Biochemist: The target is the flagellar hook-basal body complex protein FliE from Betaproteobacteria: MSGAKLGTPDRAAATTDGGFIDAIGGALDKVSQLQANSSGLSKEFQMENPDVGLEETMIAMQKASLGFQAAVQVRNKVVQAYNDIMNMNV

The starting design is a 65-residue minibinder: SLSPAQKKIIKEFKEKTKEMMDEQLKEIEAMIKKTKDPEQKEKLEKQKKILEGNSEEFKEDVKNL

Modelled complex:
């Protein structure tokens, strides 16, 4: 570890092991939370709990679906940035 | 090439997202079967198509890794 890159923020620093793992792991954690909430409401709806309606359950499912899309985009951007840096010809 | 730690989190992401997508599809199918109201069933079928679209996107993205 040295100060050679001090003050030089870039995607390479964001895609190091720590940044790579944090970005992808964090995205996975967020979608897991949304999925758990969606799954809980889905199960309550299926058990005909009168306190859980279809609209509430579908909203939670939509949030989890958007969370999946966002997590995939984070993973793709992180992997792409890493590949772009490793395959640069300039 | 990816480091061992990077490969590990990518593998975990792939496995867990597949499990969550399979669970989503199972849950929406179960809700459709439990739902008698045609209007509510139609809303669930539309949501199911969105979830199926997400699954296709994930499969294509995984092939690129």
């Amino acid at each position: 570890m040295s100060g050679a890159k001090l003050g030089t923020p870039d995607r390479a620093a964001a895609t190091t092991d720590g940044g790579f793992i944090d970005a992808i792991g964090g995205a996975l954690d967020k979608v897991s939370q949304l999925q758990a909430n969606s799954s809980g409401l889905s199960k309550e709806f299926q058990m005909e709990n009168p306190d859980v309606g279809l609209e509430e359950t579908m909203i939670a499912m939509q949030k989890a679906s958007l969370g999946f899309q966002a997590a995939v985009q984070v993973r793709n951007k992180v992997v792409q940035a890493y590949n772009d840096i490793m395959n640069m010809n300039v | 090439s990816l480091s061992p730690a990077q490969k590990k989190i990518i593998k975990e992401f792939k496995e867990k997202t597949k499990e969550m997508m399979d669970e989503q599809l199972k849950e929406i199918e179960a809700m459709i079967k439990k739902t008698k109201d045609p209007e509510q069933k139609e809303k669930l079928e539309k949501q199911k198509k969105i979830l199926e679209g997400n699954s296709e996107e994930f499969k294509e993205d995984v092939k690129n890794l």

Where does it sit?

Structural biologist: Its two helices lie along a mostly helical site. Helix 1 runs from target F20, I24 and L28, past polar Q35 and S39, to F45 and Q46. Helix 2 returns along target L54, M58, S65 and V72. These structures and every shift in binding come from computation, with no measurement to confirm them. Each step is compared with the best design so far, the template.

Biochemist: What comes of A30S in helix 1 and Q40Y in helix 2?

Structural biologist: Predicted binding is about unchanged, so the template stays. Serine only grazes target Q46, as alanine does, and tyrosine takes over glutamine's contact with target L54. The larger ring finds no new partner.

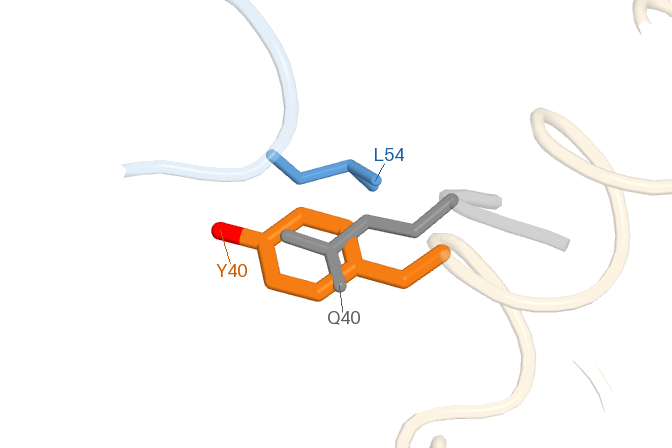
Q40Y beside target L54, with the old side chain gray, the new one orange and the target blue. In every panel, a dashed line is a polar contact in that particular model; some don't hold up in repeat predictions, and the text doesn't count them.

Biochemist: And E27D with I50Q, again one in each helix?

Structural biologist: That is a better predicted binder and becomes the template. Aspartate keeps glutamate's hydrogen bond to target S39 and contact with S42, while position 50 goes from no steady contact to brushing target Q62. Binder E23 gains a hydrogen bond to target Q35, binder Q47 bonds to the target M58 backbone, and binder A30 settles against target Q46. The shorter acid may let this polar stretch fit more closely, but neither swap is isolated.

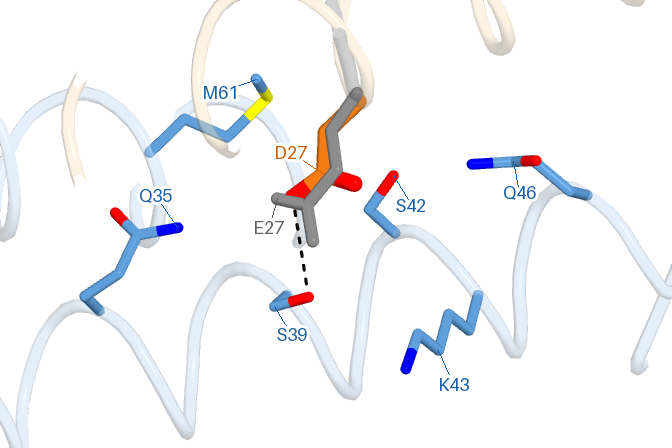
E27D among target Q35, S39, S42 and K43.

Biochemist: How about F13L, Q40L and L65A?

Structural biologist: The calculation has no real preference, and none is kept. In helix 1, leucine 13 holds the ring's contacts with target I24, L28, A71 and R75 but misses V72. Position 40 still meets target L54, while the terminal alanine nearly lets go of target R75. Some trimming of nonpolar contact seems tolerable here.

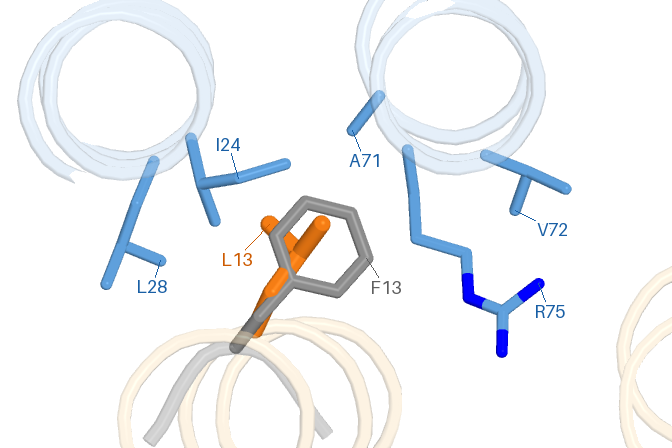
F13L among target I24, L28, A71, V72 and R75.

Biochemist: What about S1Y, E12K and F58Y?

Structural biologist: They are predicted to impair binding and are dropped. Position 1 loses its backbone hydrogen bond to target Y82. Position 12 stays against target L28 with its charge reversed, and tyrosine 58 adds target F68 to its V72 contact. Binder E23 also loses its bond to target Q35. The lost bonds may outweigh the added packing.

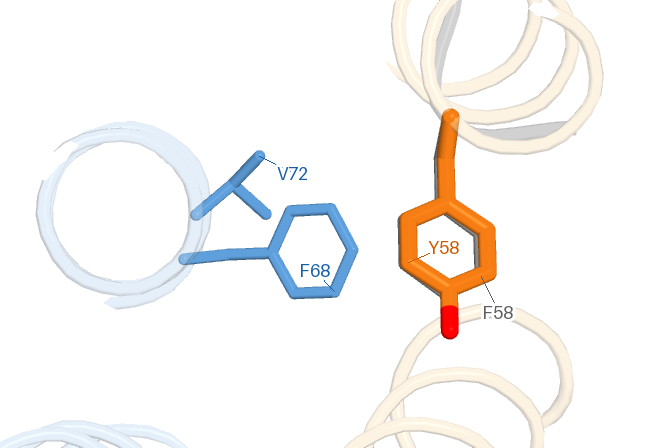
F58Y beside target F68 and V72.

Biochemist: Suppose F13L comes with K43F in helix 2.

Structural biologist: It performs about equally in silico, so the template stands. Leucine again gives up target V72, and phenylalanine 43 rests on target M58 as lysine does. Lysine's long hydrocarbon stem may already supply what that methionine needs.

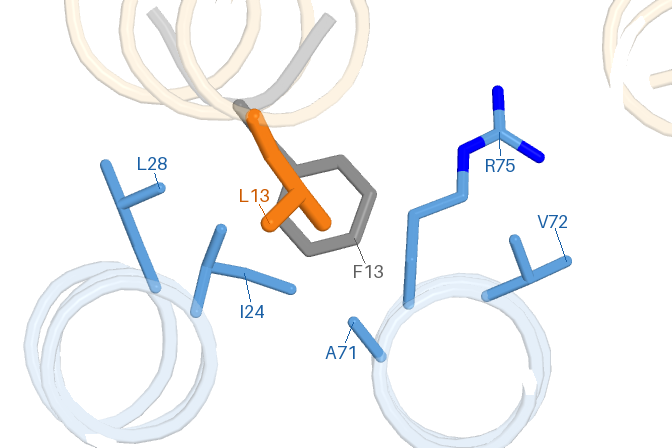
F13L with target I24, L28 and V72.

Biochemist: What do A30L, Q40I and L65Q do?

Structural biologist: They leave predicted binding much the same and are not retained. Old and new side chains meet the same partners, target Q46, L54 and R75 respectively, suggesting that these positions accept varied chemistry.

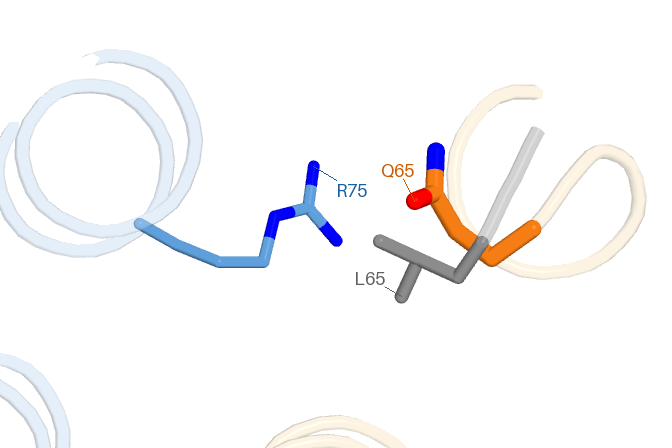
L65Q beside target R75.

Biochemist: And I28Q, K43M and L44D?

Structural biologist: That is a far poorer predicted binder, and it is discarded. In the template, binder I28 covers target M61, binder K43 meets target M58, and binder L44 spans target L54 and M58. The variant cannot be placed reliably, so its contacts are unknown. Burying an amide and a charge against that greasy patch would plausibly be costly, since both must shed water.

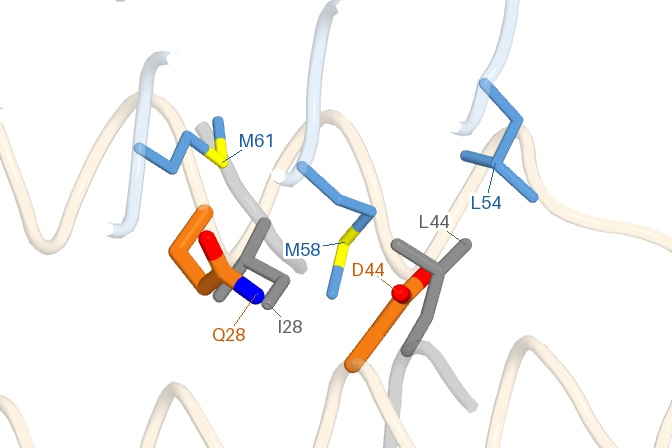
L44D and I28Q with target L54, M58 and M61.

Biochemist: How do I10L, M20L and Q24H fare, all in helix 1?

Structural biologist: The calculation rates them about level with the template, which stays. Leucine 10 keeps target F20 but trades I24 and R75 for V79. Leucine 20 trades target V31 for F68. Histidine 24 leaves target Q35, lies against M61 and F68, and hydrogen-bonds to S65 and the M61 backbone. Gains and losses may cancel.

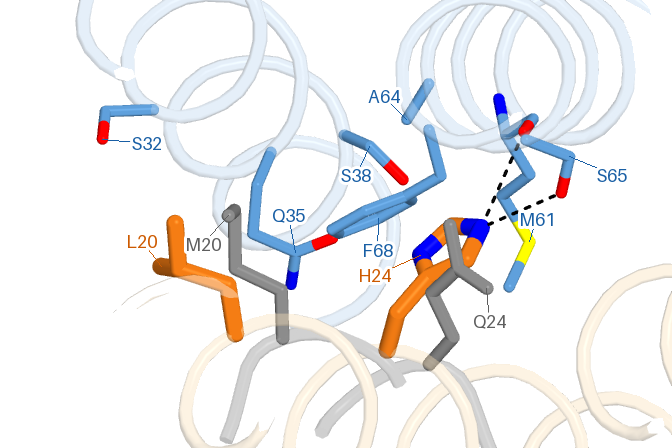
Q24H and M20L among target S32, Q35, M61, S65 and F68.

Biochemist: What follows from I9A, I10L and Q40D?

Structural biologist: This set is predicted to improve binding and becomes the template. Alanine 9 largely withdraws from target F20, I21 and I24, while leucine 10 keeps target F20, I24 and R75 and adds V79. Aspartate 40 still touches target L54, and binder D27 gains a salt bridge to target K43. A smaller neighbor may help leucine settle into the hydrophobic patch, though the credit belongs to the whole set.

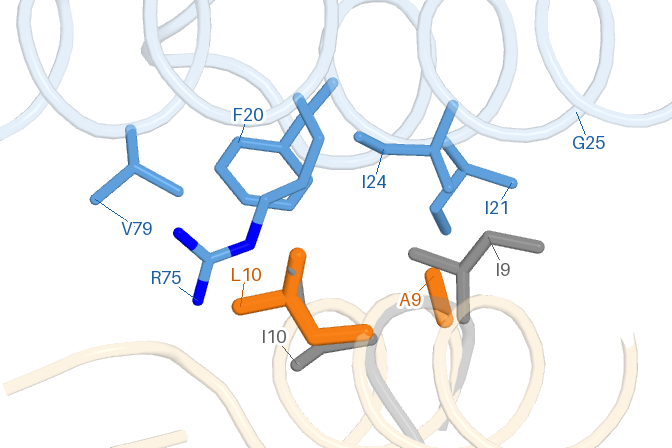
I10L and I9A among target F20, I21, I24, R75 and V79.

Biochemist: And Q24H with D40R?

Structural biologist: The calculation strongly disfavors the pair, so it is dropped. Histidine keeps glutamine's bond to the target M61 backbone and adds bonds to target Q35 and S65. Arginine keeps target L54, adding M58 and a salt bridge to E55. Meanwhile binder F13 loses target V72, and binder M20 loses target V31. These contacts don't readily explain so large a drop, but extra polar bonds clearly guarantee nothing.

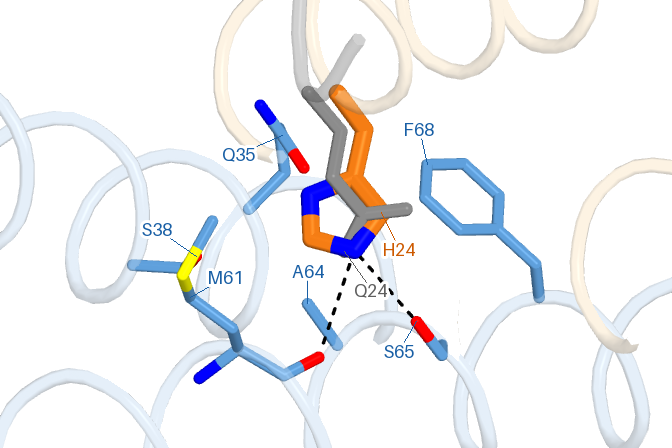
Q24H among target Q35, M61, S65 and F68.

Biochemist: What happens with E23Q and Q47M?

Structural biologist: Predicted binding hardly moves, and the template is unchanged. Position 23 loses its hydrogen bonds to target Q35 and S39. Methionine 47 gives up the backbone bond to target M58 but lies against both M58 and M61, so nonpolar contact may compensate.

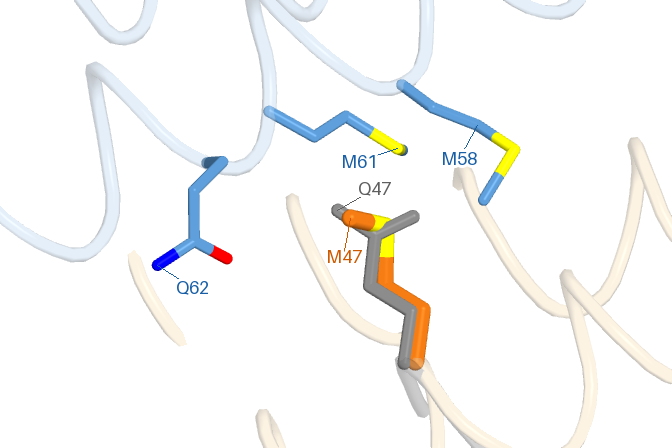
Q47M beside target M58, M61 and Q62.

Biochemist: How about A9L and E23L?

Structural biologist: The pair underperforms in silico and is set aside. Leucine 9 presses on target I21, I24 and G25, where alanine makes little contact, and leucine 23 cannot keep glutamate's bonds to target Q35 and S39. Binder S1 and S3 lose their bonds to target Y82 and D17, perhaps because the added bulk shifts the binder's N terminus.

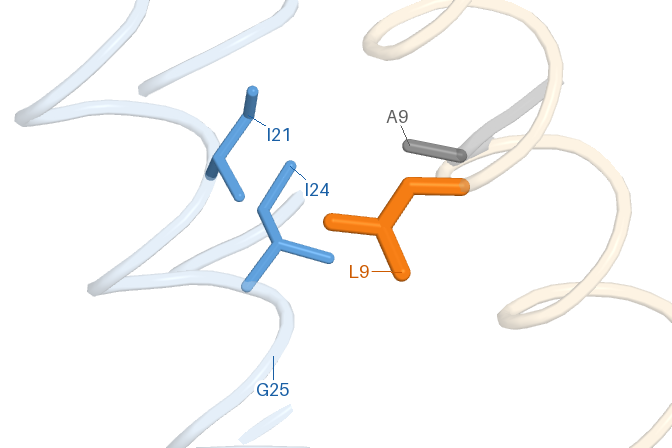
A9L beside target I21, I24 and G25.

Biochemist: What of F13Y and M21F in helix 1?

Structural biologist: They are predicted to diminish binding, and neither is kept. Tyrosine retains target I24 and L28 but exchanges A71, V72 and R75 for A27 and V74. Position 21 stays on target F68. Binder L2 loses target Y82 and binder L10 loses target F20, so accommodating the hydroxyl or the new ring may displace the helix.

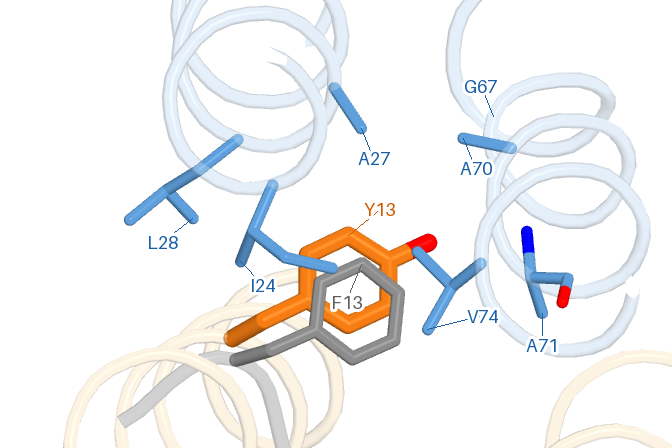
F13Y among target I24, A27, L28, A71 and V74.

Biochemist: And F13L paired with M20Q?

Structural biologist: It is a poorer predicted binder, so the template holds. Leucine now reaches target I24, A27 and L28, losing A71, V72 and R75. Glutamine 20 bonds to target S32 but gives up methionine's contact with V31. Earlier tolerance of F13L casts suspicion on the polar glutamine, although the template has since changed near position 13.

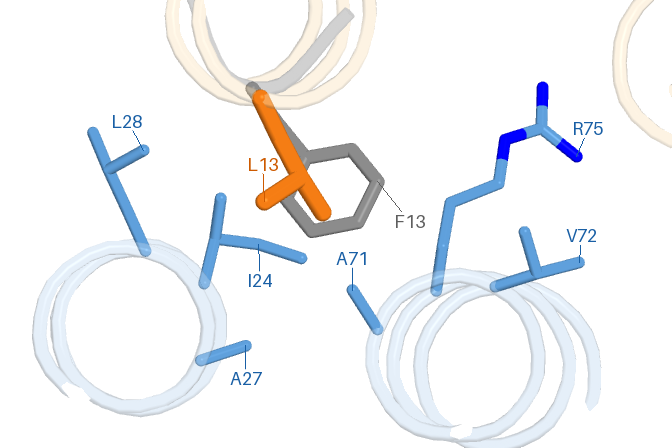
F13L with target I24, A27, L28, A71, V72 and R75.

Biochemist: What do S1D, L2Y and L51F give?

Structural biologist: The calculation disfavors them, and they are dropped. In the N-terminal loop, position 1 keeps its backbone bond to target Y82, and position 2 keeps target F20 and Y82. In helix 2, position 51 goes from grazing target S65 to resting on F68. However, binder L10 loses target I24 and V79, and binder F13 loses target V72. The new rings may disturb existing packing.

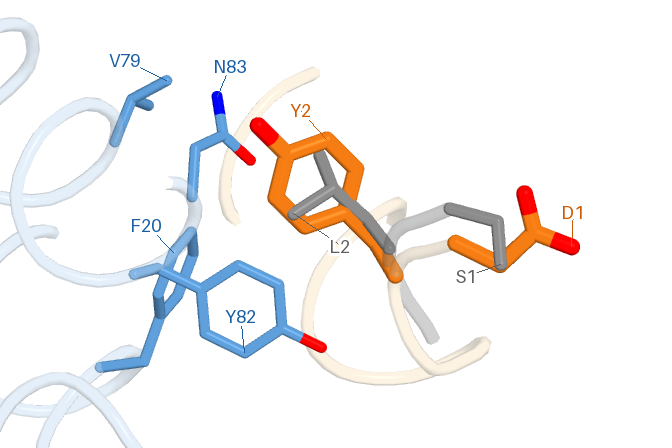
L2Y and S1D near target F20, V79, Y82 and N83.

Biochemist: How does the step with L2E, E23K and D40L turn out?

Structural biologist: It is predicted to impair binding and is not carried forward. Glutamate 2 leaves target F20 and only skims Y82, consistent with a charge suiting that aromatic patch poorly. Lysine 23 bonds to target S39 but no longer Q35, and position 40 stays on target L54. Binder D27 also loses its salt bridge to target K43.

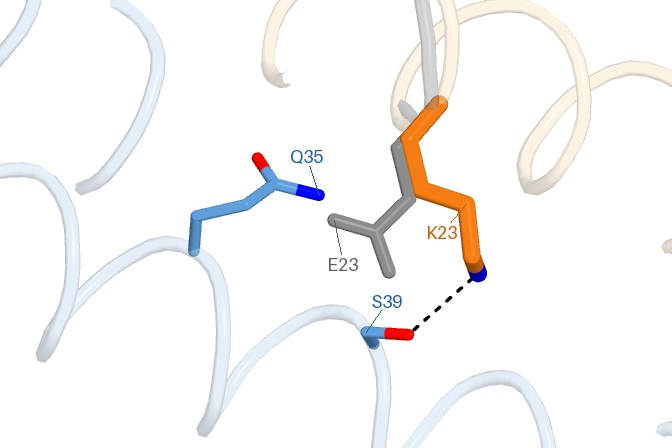
E23K beside target Q35 and S39.

Biochemist: What about Q24Y, M31N and F58V?

Structural biologist: They underperform in silico, so the template remains. Tyrosine keeps the backbone bond to target M61 and adds packing from M61 to F68. Valine keeps target V72 and adds F68 and Q69. Asparagine 31 bonds to target S42 and Q46 but loses methionine's reach to T57 and M61. Uncovering that surface is one possible cost.

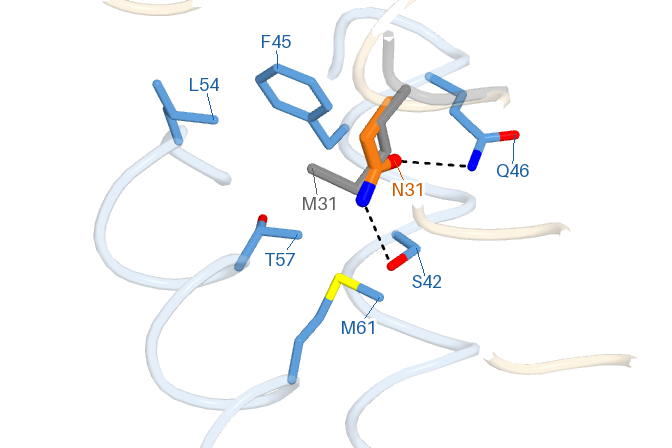
M31N among target S42, F45, Q46, T57 and M61.

Biochemist: And F13V with M21D?

Structural biologist: They are predicted to diminish binding greatly and are discarded. Valine holds target I24 and L28 but falls short of A71, V72 and R75. Aspartate puts a charge where methionine meets target F68, and binder T17 loses that ring too. Both swaps plausibly erode the hydrophobic center of the interface.

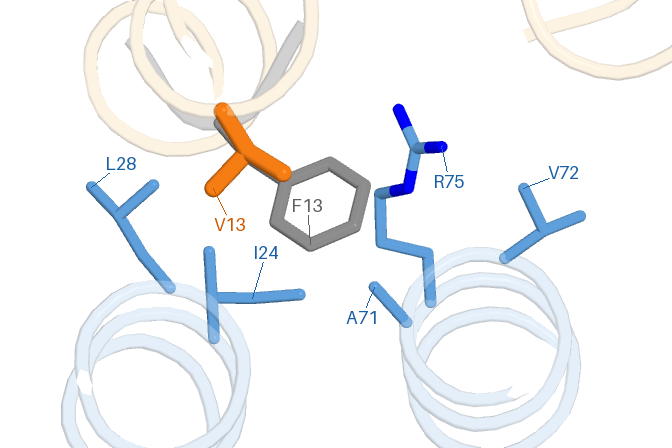
F13V with target I24, L28, A71, V72 and R75.

Biochemist: Which design is best overall?

Structural biologist: The one carrying I9A, I10L, E27D, Q40D and I50Q. It is a far better predicted binder than the start, with a confidently modelled interface: SLSPAQKKALKEFKEKTKEMMDEQLKDIEAMIKKTKDPEDKEKLEKQKKQLEGNSEEFKEDVKNL

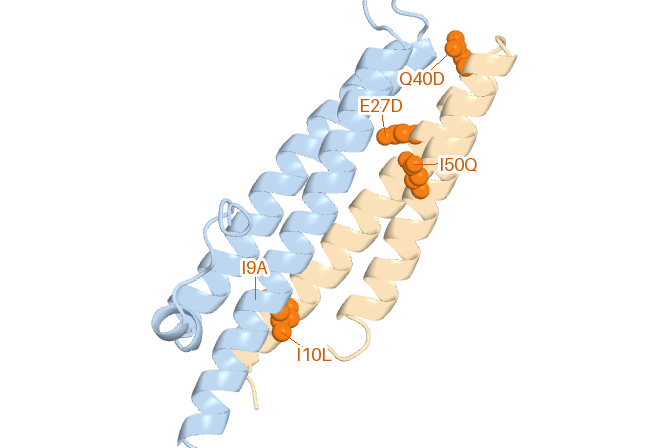
The final complex, with the target pale blue, the binder pale orange and side chains that differ from the start as orange spheres.

Biochemist: So what does this target want from a binder?

Structural biologist: The swaps come in groups, so lessons about single positions are inferences. The predictions favor a long nonpolar face. Binder L2 and L10 cover target F20, binder F13 bridges target I24 and L28 to V72 and R75, and binder M20 and M21 meet target F68. Binder I28, M31 and L44 cover the patch around target L54, M58 and M61. Leucine can sometimes serve at binder position 13 or 20, and a small residue at 9 is favored alongside leucine at 10.

Along the polar stretch of target Q35, S39 and K43, the favored design places binder D27 and E23, though glutamine at 23 is tolerated alongside Q47M. It also has glutamine at 50 and aspartate at 40, whose contributions the contacts leave unclear. Binder positions 30 and 65 look permissive, and 40 accepts several uncharged side chains.

The predictions argue against charged or polar replacements at binder positions 2, 20, 21, 28, 31 and 44, and against valine or tyrosine at 13. They also caution against adding bulk or hydrogen bonds at the expense of existing hydrophobic packing.